User: What is the target, and where does the antibody sit on it?

Target: MAAIPKPNHKRRVPKRVNRGKFNKETREKVNDRDRGLCQQCGQVGTEVHHVMFKSRGGRGVFTNALTLCNGCHIQVHKDNELADYWIDVYTDRYGPNFYKDEWDLR

Starting Fv: VH: EVQLLESGGGLVQPGGSLRLSCAASGLNSKYENSTWVRQAPGKGLEWVSGINGFGGSTYYADSVKGRFTISRDNSKNTLYLQMNSLRAEDTAVYYCAKSYQPWGPLRYWGQGTLVTVSS VL: DIQMTQSPSSLSASVGDRVTITCRSSQGISSFLAWYQQKPEKAPQSLIYAADSLESGVPSRFSGSGSGTDFTLTISNLQPEDFATYYCQQNYSYPFTFGGGTKVEIK

Predicted complex (target, then binder):
């Protein structure tokens, strides 16, 4: 018989935290900081870009967020030089740990 | 490190022309937004002209519109200001500056180049 | 064009003082305001963007506040290196005009 965990009287699903996701509060702060505009071209912003990509450990923190339009967002994903440019900008602005959250920094 | 160096200033008579250059090095790239700001002797800062990194849109203060032309050469990482029909009130130190966003703030500044327009 | 009015035009203060500089725009500019410091014979340096956000490396004794038309730069615990002229700039609409400047002199 396989070991099956017994049900708990308290059957709440634990709150899940997606450390890479920008929550609503963060998106609102980023929108205010960025004027709701694409930071590359000045058109209306439609995307919140992870400056350090999620696949590279980029967290859903305010200091890793960049408002872009769709065209500029596509461009930064295709062009490593441009992606590295924004990493350099954010490193200069926020320091080398700009993409990390409090759990990374303990 | 980012460094900006202006050149091309000097003494010129009214009605004359000068071309200012701003050579960029370090963290600078073709994606940054560039601005000329001037400061007359003993006076405050005046925004003169800007060129966006993406799209290359240009903007001018009314006081220079039609006389000054901002441009850049990304292969040389160099910003230019062509100044024609110069007037005495154009006498100033001219700074180049760069920003991450099209509209600022101006995070990097050069040390300036003096333009004197005098008879 | 948006007019930016700074006050005072100059002030004198002692090391350790708190000083306040105000900047008022002729129309609403939301939080699209920057503050710069310029020392004699030097280029300006960015201090604050978006009205209240410190640039990297700027000491925490500098702070900015305000939105709309009325903005304030505060320097707490004034230090000798803070002797300079301070400028505000709106970056809401072209041309991105500057205030007239505030000269801070250390007694």
């Amino acid at each position: 018989m396989a070991a099956i965990p017994k049900p708990n009287h308290k059957r709440r699903v634990p709150k899940r935290v997606n450390r890479g996701k920008f929550n609503k509060e963060t998106r609102e702060k980023v929108n205010d900081r960025d004027r709701g505009l694409c930071q590359q071209c000045g058109q209306v912003g439609t995307e919140v870009h992870h400056v350090m990509f999620k696949s590279r450990g980029g967290r859903g923190v305010f200091t890793n967020a960049l408002t872009l339009c769709n065209g500029c967002h596509i461009q930064v994903h295709k062009d490593n030089e441009l992606a590295d440019y924004w990493i350099d900008v954010y490193t200069d602005r926020y320091g080398p740990n700009f993409y990390k959250d409090e759990w990374d920094l303990r | 490190e980012v460094q900006l160096l202006e050149s091309g200033g000097g003494l010129v008579q009214p009605g004359g022309s000068l071309r200012l250059s701003c050579a960029a090095s370090g963290l600078n790239s073709k994606y940054e937004n560039s601005t000329w700001v001037r400061q007359a002797p003993g006076k405050g800062l005046e925004w003169v002209s800007g060129i966006n990194g993406f799209g290359g849109s240009t903007y001018y203060a009314d006081s220079v519109k039609g006389r000054f032309t901002i441009s850049r050469d990304n292969s040389k990482n160099t910003l230019y200001l062509q100044m024609n029909s110069l007037r005495a009130e154009d006498t100033a130190v001219y700074y180049c500056a760069k920003s991450y966003q099209p509209w600022g703030p101006l995070r990097y500044w050069g040390q300036g180049t003096l333009v004197t327009v005098s008879s | 064009d948006i007019q930016m009015t700074q006050s005072p035009s100059s002030l004198s203060a002692s090391v350790g003082d708190r000083v306040t500089i105000t900047c008022r725009s002729s129309q609403g500019i939301s939080s699209f305001l920057a503050w710069y410091q310029q020392k004699p014979e030097k280029a300006p340096q960015s201090l604050i963007y978006a009205a209240d956000s410190l640039e990297s490396g700027v000491p925490s004794r500098f702070s900015g506040s305000g939105s709309g038309t009325d903005f304030t730069l505060t320097i707490s615990n004034l230090q000798p290196e803070d002797f300079a002229t301070y400028y505000c700039q709106q970056n809401y609409s072209y041309p991105f005009t500057f205030g007239g400047g505030t000269k801070v002199e250390i007694k």

Model: It is an HNH domain-containing protein from Bacillaceae. The site combines a helical face, including L82, Y85, V89 and D92, with a loop running from R35 to G42. Binder residues carry a VH or VL label, numbered sequentially along each chain; unlabelled residues are the target's. All structures and outcomes here are computed, with no binding measured.

User: What does VH F54S do to binding?

Model: It is predicted to weaken binding, so the starting Fv remains the working design. VH F54 rests against Q40, C41 and L82. Serine probably cannot cover that patch, though the mutant's placement is too uncertain to read contacts.

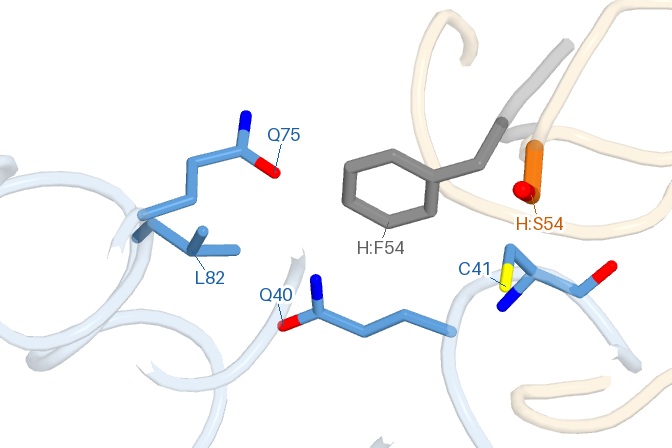
VH F54S laid onto the earlier pose near Q40, C41, Q75 and L82, with the old side chain gray, the new orange and target residues blue. These views use one predicted model apiece and draw its polar contacts as dashes; the text counts only contacts that most of the models share.

User: Is VH P105S an improvement on the working design?

Model: Yes, a large predicted improvement, and it is kept. Neither residue touches the target steadily. Elsewhere, VL S56 gains a hydrogen bond to D92 and VL Y92 packs against R35, although VL E55 nears the like-charged D92. Removing proline may let CDR-H3 settle differently.

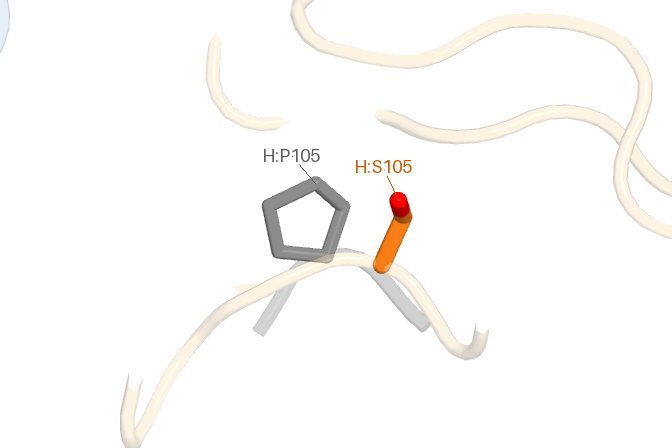
VH P105S, with no target residue close enough to draw.

User: Does VH Y100W with VL Y92W improve binding, or is it a liability?

Model: It is a predicted liability and is dropped. VH W100 reaches R93 but lacks tyrosine's hydrogen bond to D92, and VL S56 loses its bond there too. VL W92 keeps the R35 contacts. Neither edit can be blamed alone.

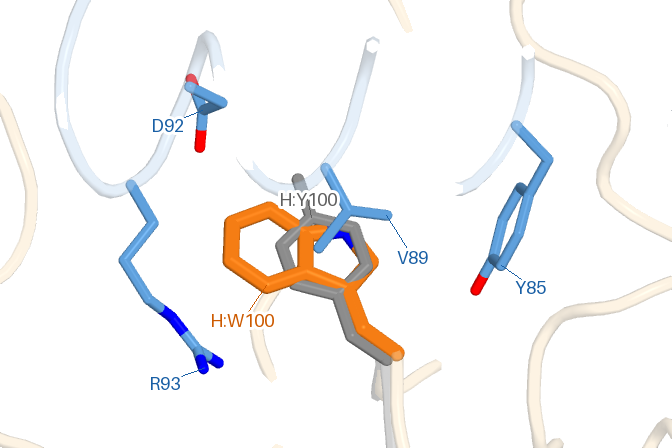
VH Y100W with Y85, V89, D92 and R93.

User: What does VH Q101E do?

Model: It weakens predicted binding and is discarded. Glutamine hydrogen-bonds to Q39 and R93. Glutamate makes a salt bridge with R93 and touches W86, but abandons Q39, perhaps because it cannot donate a hydrogen bond as the amide can.

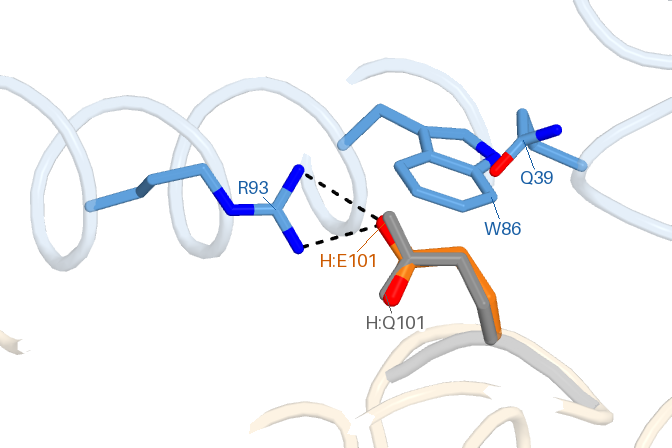
VH Q101E with Q39, W86 and R93.

User: Is VH E32M with VH G104D an improvement?

Model: Yes, a large one in the prediction, and both edits carry forward. VH M32 lies against Y85, as glutamate did, but without a charge. VH D104 forms a salt bridge with R93 where glycine had no steady contact, and VH S105 replaces VH Q101 in hydrogen-bonding to R93. Either edit could contribute.

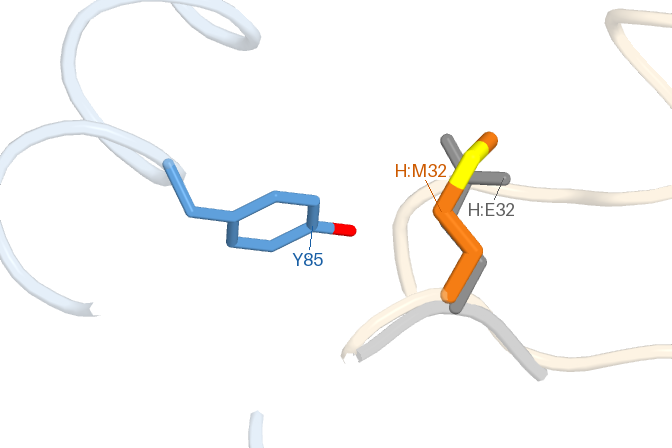
VH E32M with Y85.

User: Does VH Y100P with VH Y108V help or hurt?

Model: Neither; predicted binding is about level, and the working design stands. VH P100 keeps the backbone hydrogen bond to Y85 and packing on V89, but gives up D92 and R93. VH Y108 only grazed D92. A new bond from VH N52 to the Q40 backbone may offset the losses.

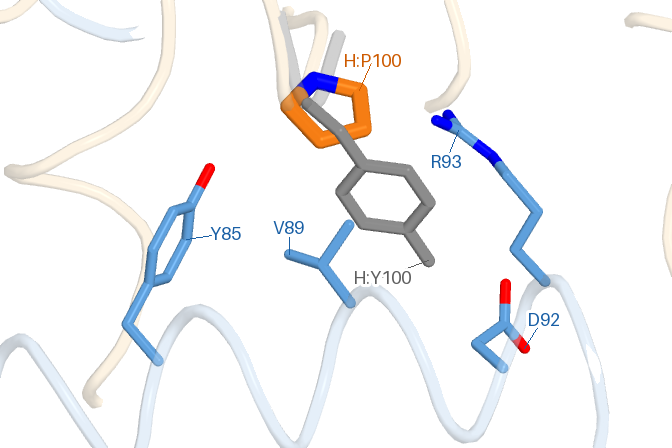
VH Y100P with Y85, V89, D92 and R93.

User: What do VH S105G and VL Y92E do to binding?

Model: They are predicted to weaken it greatly and are dropped. Glycine has no hydroxyl to bond with R93. VL E92 loses tyrosine's packing and backbone bond at R35, despite its complementary charge. Both losses may matter.

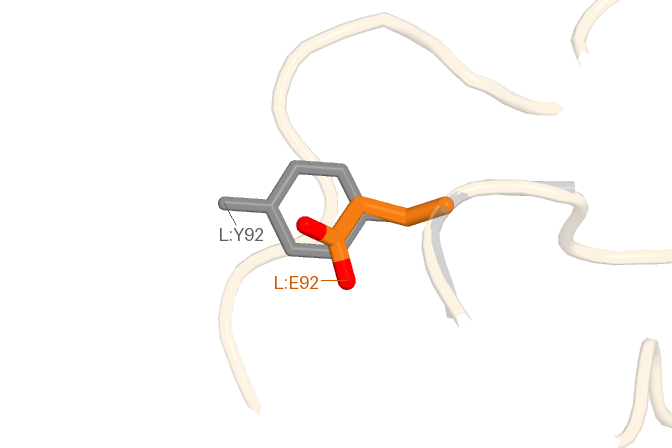
VL Y92E, with the old binder laid onto the new pose and no target residue close enough to draw.

User: Is VL Y49D an improvement?

Model: No, it is a large predicted step backward and is not kept. This framework tyrosine packs against R93 and hydrogen-bonds to its backbone. Aspartate makes no steady contact, probably because it is too short, whatever its charge.

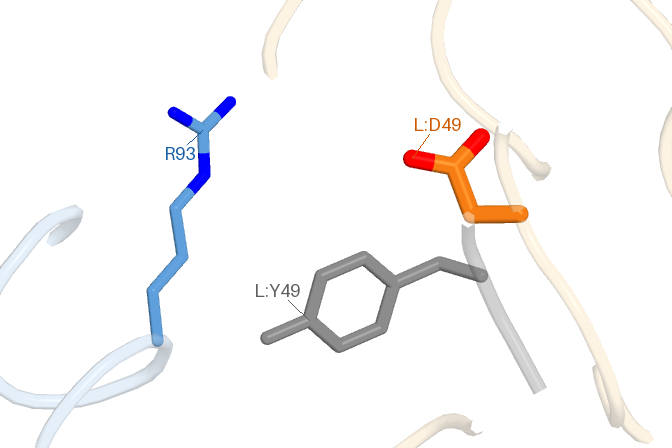
VL Y49D with R93.

User: Is VH Y100A with VL E55I helpful, or a liability?

Model: It is a serious predicted liability and is dropped. VH A100 retains the Y85 and V89 contacts but loses D92 and R93. VL I55 removes a like-charge approach to D92, but also a salt bridge with R93. The earlier proline mutant lost similar contacts harmlessly, so contacts alone don't explain this.

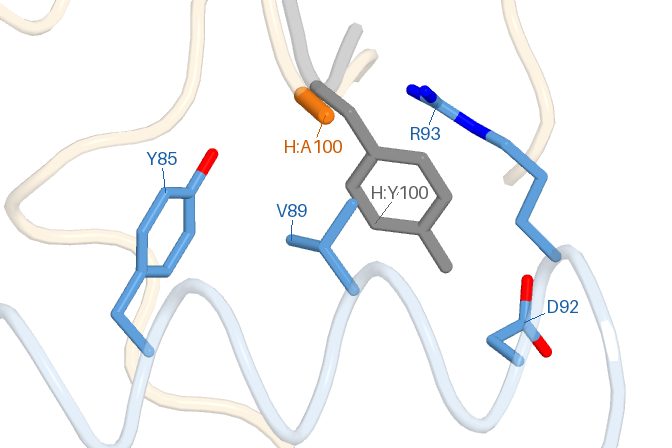
VH Y100A with Y85, V89, D92 and R93.

User: What do VH W103Y and VL Y49R do?

Model: They strengthen predicted binding, and both join the working design. VH Y103 stays against G42 and trades packing on L37 for a backbone hydrogen bond to R35. VL R49 packs against R93 despite their like charges, suggesting that reach matters here. VH Q101 also regains its bond to R93. The edits' shares cannot be separated.

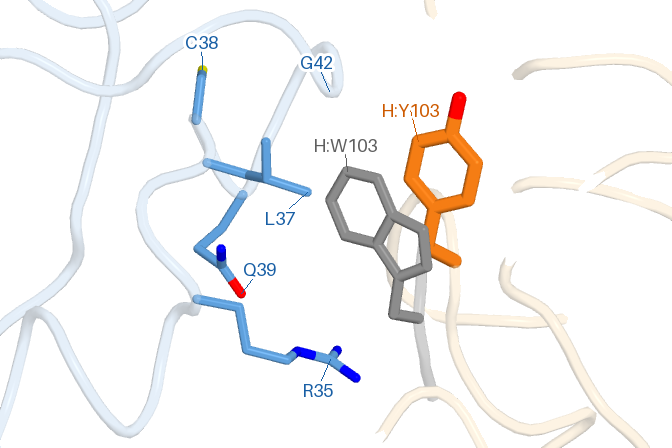
VH W103Y with R35, L37, C38, Q39 and G42.

User: Is VH D104K with VL F32L an improvement?

Model: No, predicted binding is far worse, so both are discarded. VH K104 puts a positive charge where aspartate paired with R93, and the salt bridge disappears. VL L32 loses the ring's packing on R35 and L37, and the whole pose shifts.

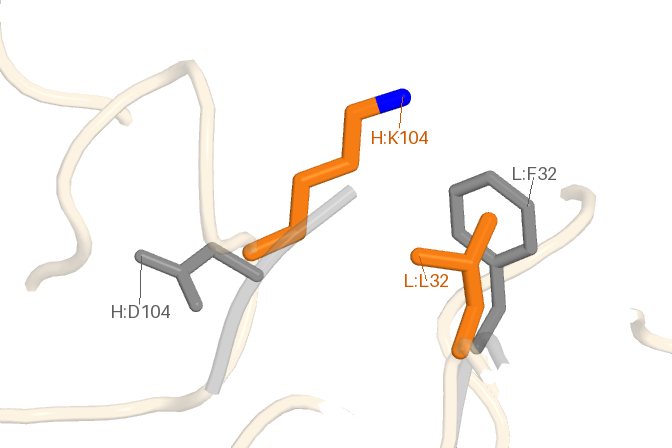
VL F32L and VH D104K, with the old binder laid onto the new pose and no target residue close enough to draw.

User: Does VH Y100F with VH P102W help or hurt?

Model: It hurts badly in the prediction and is dropped. VH F100 lacks the hydroxyl that bonded to D92. VH P102 fits against Q40, C41 and G42, whereas tryptophan touches only G42. Its bulk may displace VH Q101, which loses its bonds to Q39 and R93.

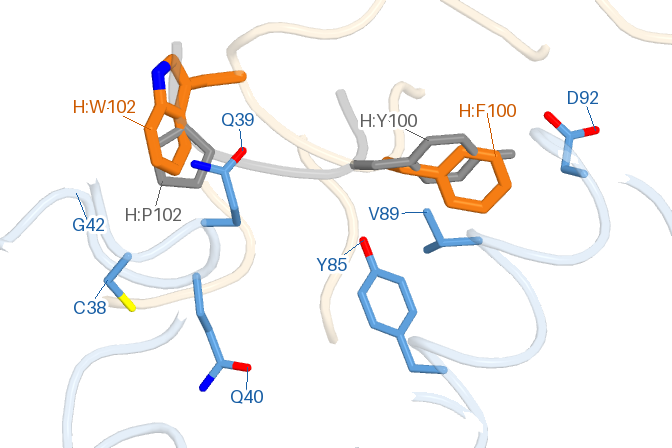
VH Y100F and VH P102W with C38, Q39, Q40, G42, Y85, V89 and D92.

User: What do VH R107K and VL F32Q do?

Model: Nothing notable; predicted binding holds steady, and neither is adopted. VH K107 preserves the salt bridge with D92. VL Q32 still packs against R35 but leaves L37, which VH Y103 picks up, perhaps compensating.

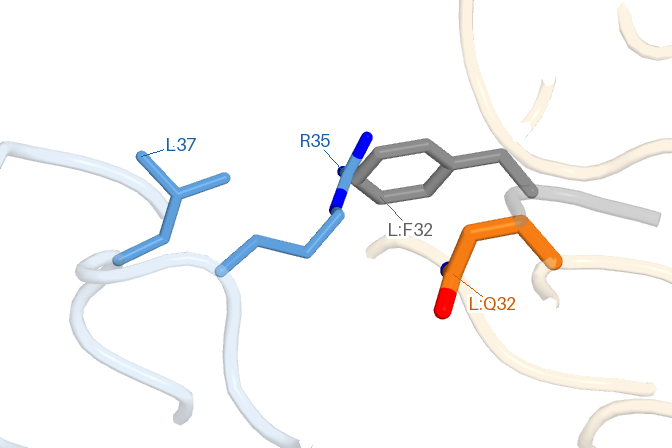
VL F32Q with R35 and L37.

User: Is VH Y31D with VH F54W an improvement?

Model: No, it is a large predicted setback and is discarded. VH Y31 hydrogen-bonds to D79 and E81 and packs against E81, L82 and Y85. Aspartate keeps only Y85, and nearby acids probably repel it. VH W54 retains Q40 and L82 and adds Q75, but its own effect is unresolved.

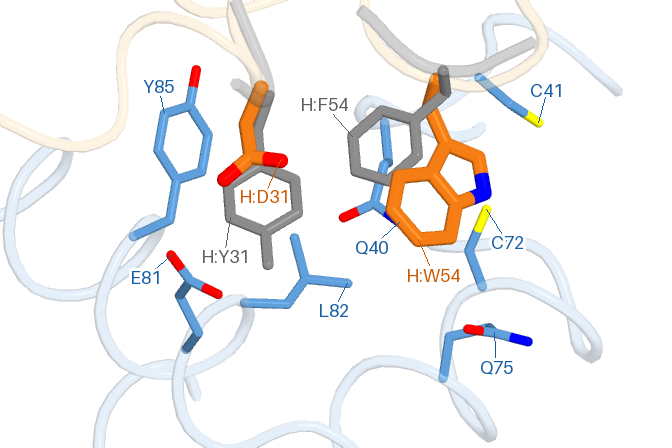
VH F54W and VH Y31D with Q40, C41, C72, Q75, E81, L82 and Y85.

User: Does VH D104L improve binding, or is it a liability?

Model: It is a major predicted liability and is dropped. Leucine touches R93 but cannot form the salt bridge, and VH Y100 loses its bond to D92. As a lone edit, it suggests that the aspartate's charge matters.

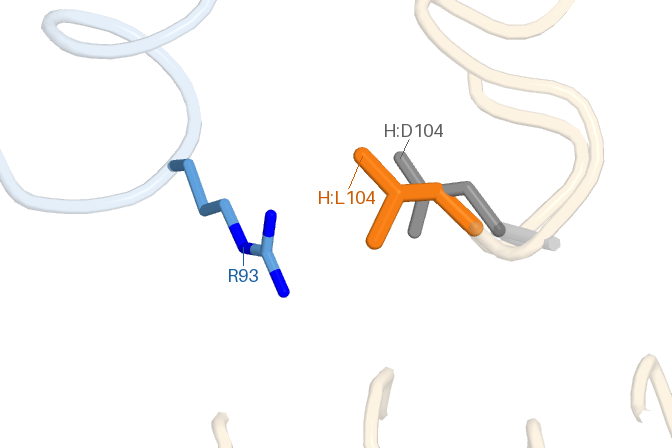
VH D104L with R93, the old binder laid onto the new pose.

User: Which design is best overall?

Model: The one carrying VH E32M, VH W103Y, VH G104D, VH P105S and VL Y49R. It is predicted to bind far better than the start, with a confidently modelled interface.

Final Fv: VH: EVQLLESGGGLVQPGGSLRLSCAASGLNSKYMNSTWVRQAPGKGLEWVSGINGFGGSTYYADSVKGRFTISRDNSKNTLYLQMNSLRAEDTAVYYCAKSYQPYDSLRYWGQGTLVTVSS VL: DIQMTQSPSSLSASVGDRVTITCRSSQGISSFLAWYQQKPEKAPQSLIRAADSLESGVPSRFSGSGSGTDFTLTISNLQPEDFATYYCQQNYSYPFTFGGGTKVEIK

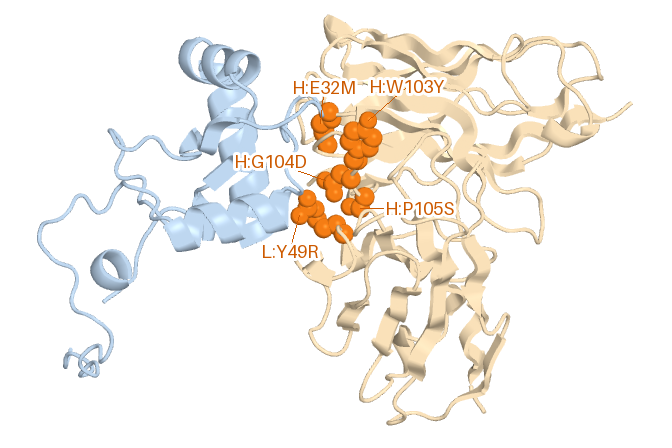
The final complex, target pale blue and binder pale orange, with changed side chains as orange spheres.

User: What does this target want from a binder?

Model: Around R93, the predictions favor aspartate at VH 104 and a long side chain at VL 49. D92 suits a positive partner at VH 107, while VH 100 can be tyrosine or, in one paired mutant, proline.

Along D79 to Y85, they favor tyrosine at VH 31 and an aromatic ring at VH 54, with methionine fitting at VH 32. Against the target's loop, they favor glutamine at VH 101, compact proline at VH 102, tyrosine at VH 103, and phenylalanine or glutamine at VL 32.

They disfavor proline at VH 105, serine at VH 54, leucine at VH 104, and acids at VH 101 or VL 49. Paired mutants also caution against lysine at VH 104, bulk at VH 102, and acids at VH 31 or VL 92.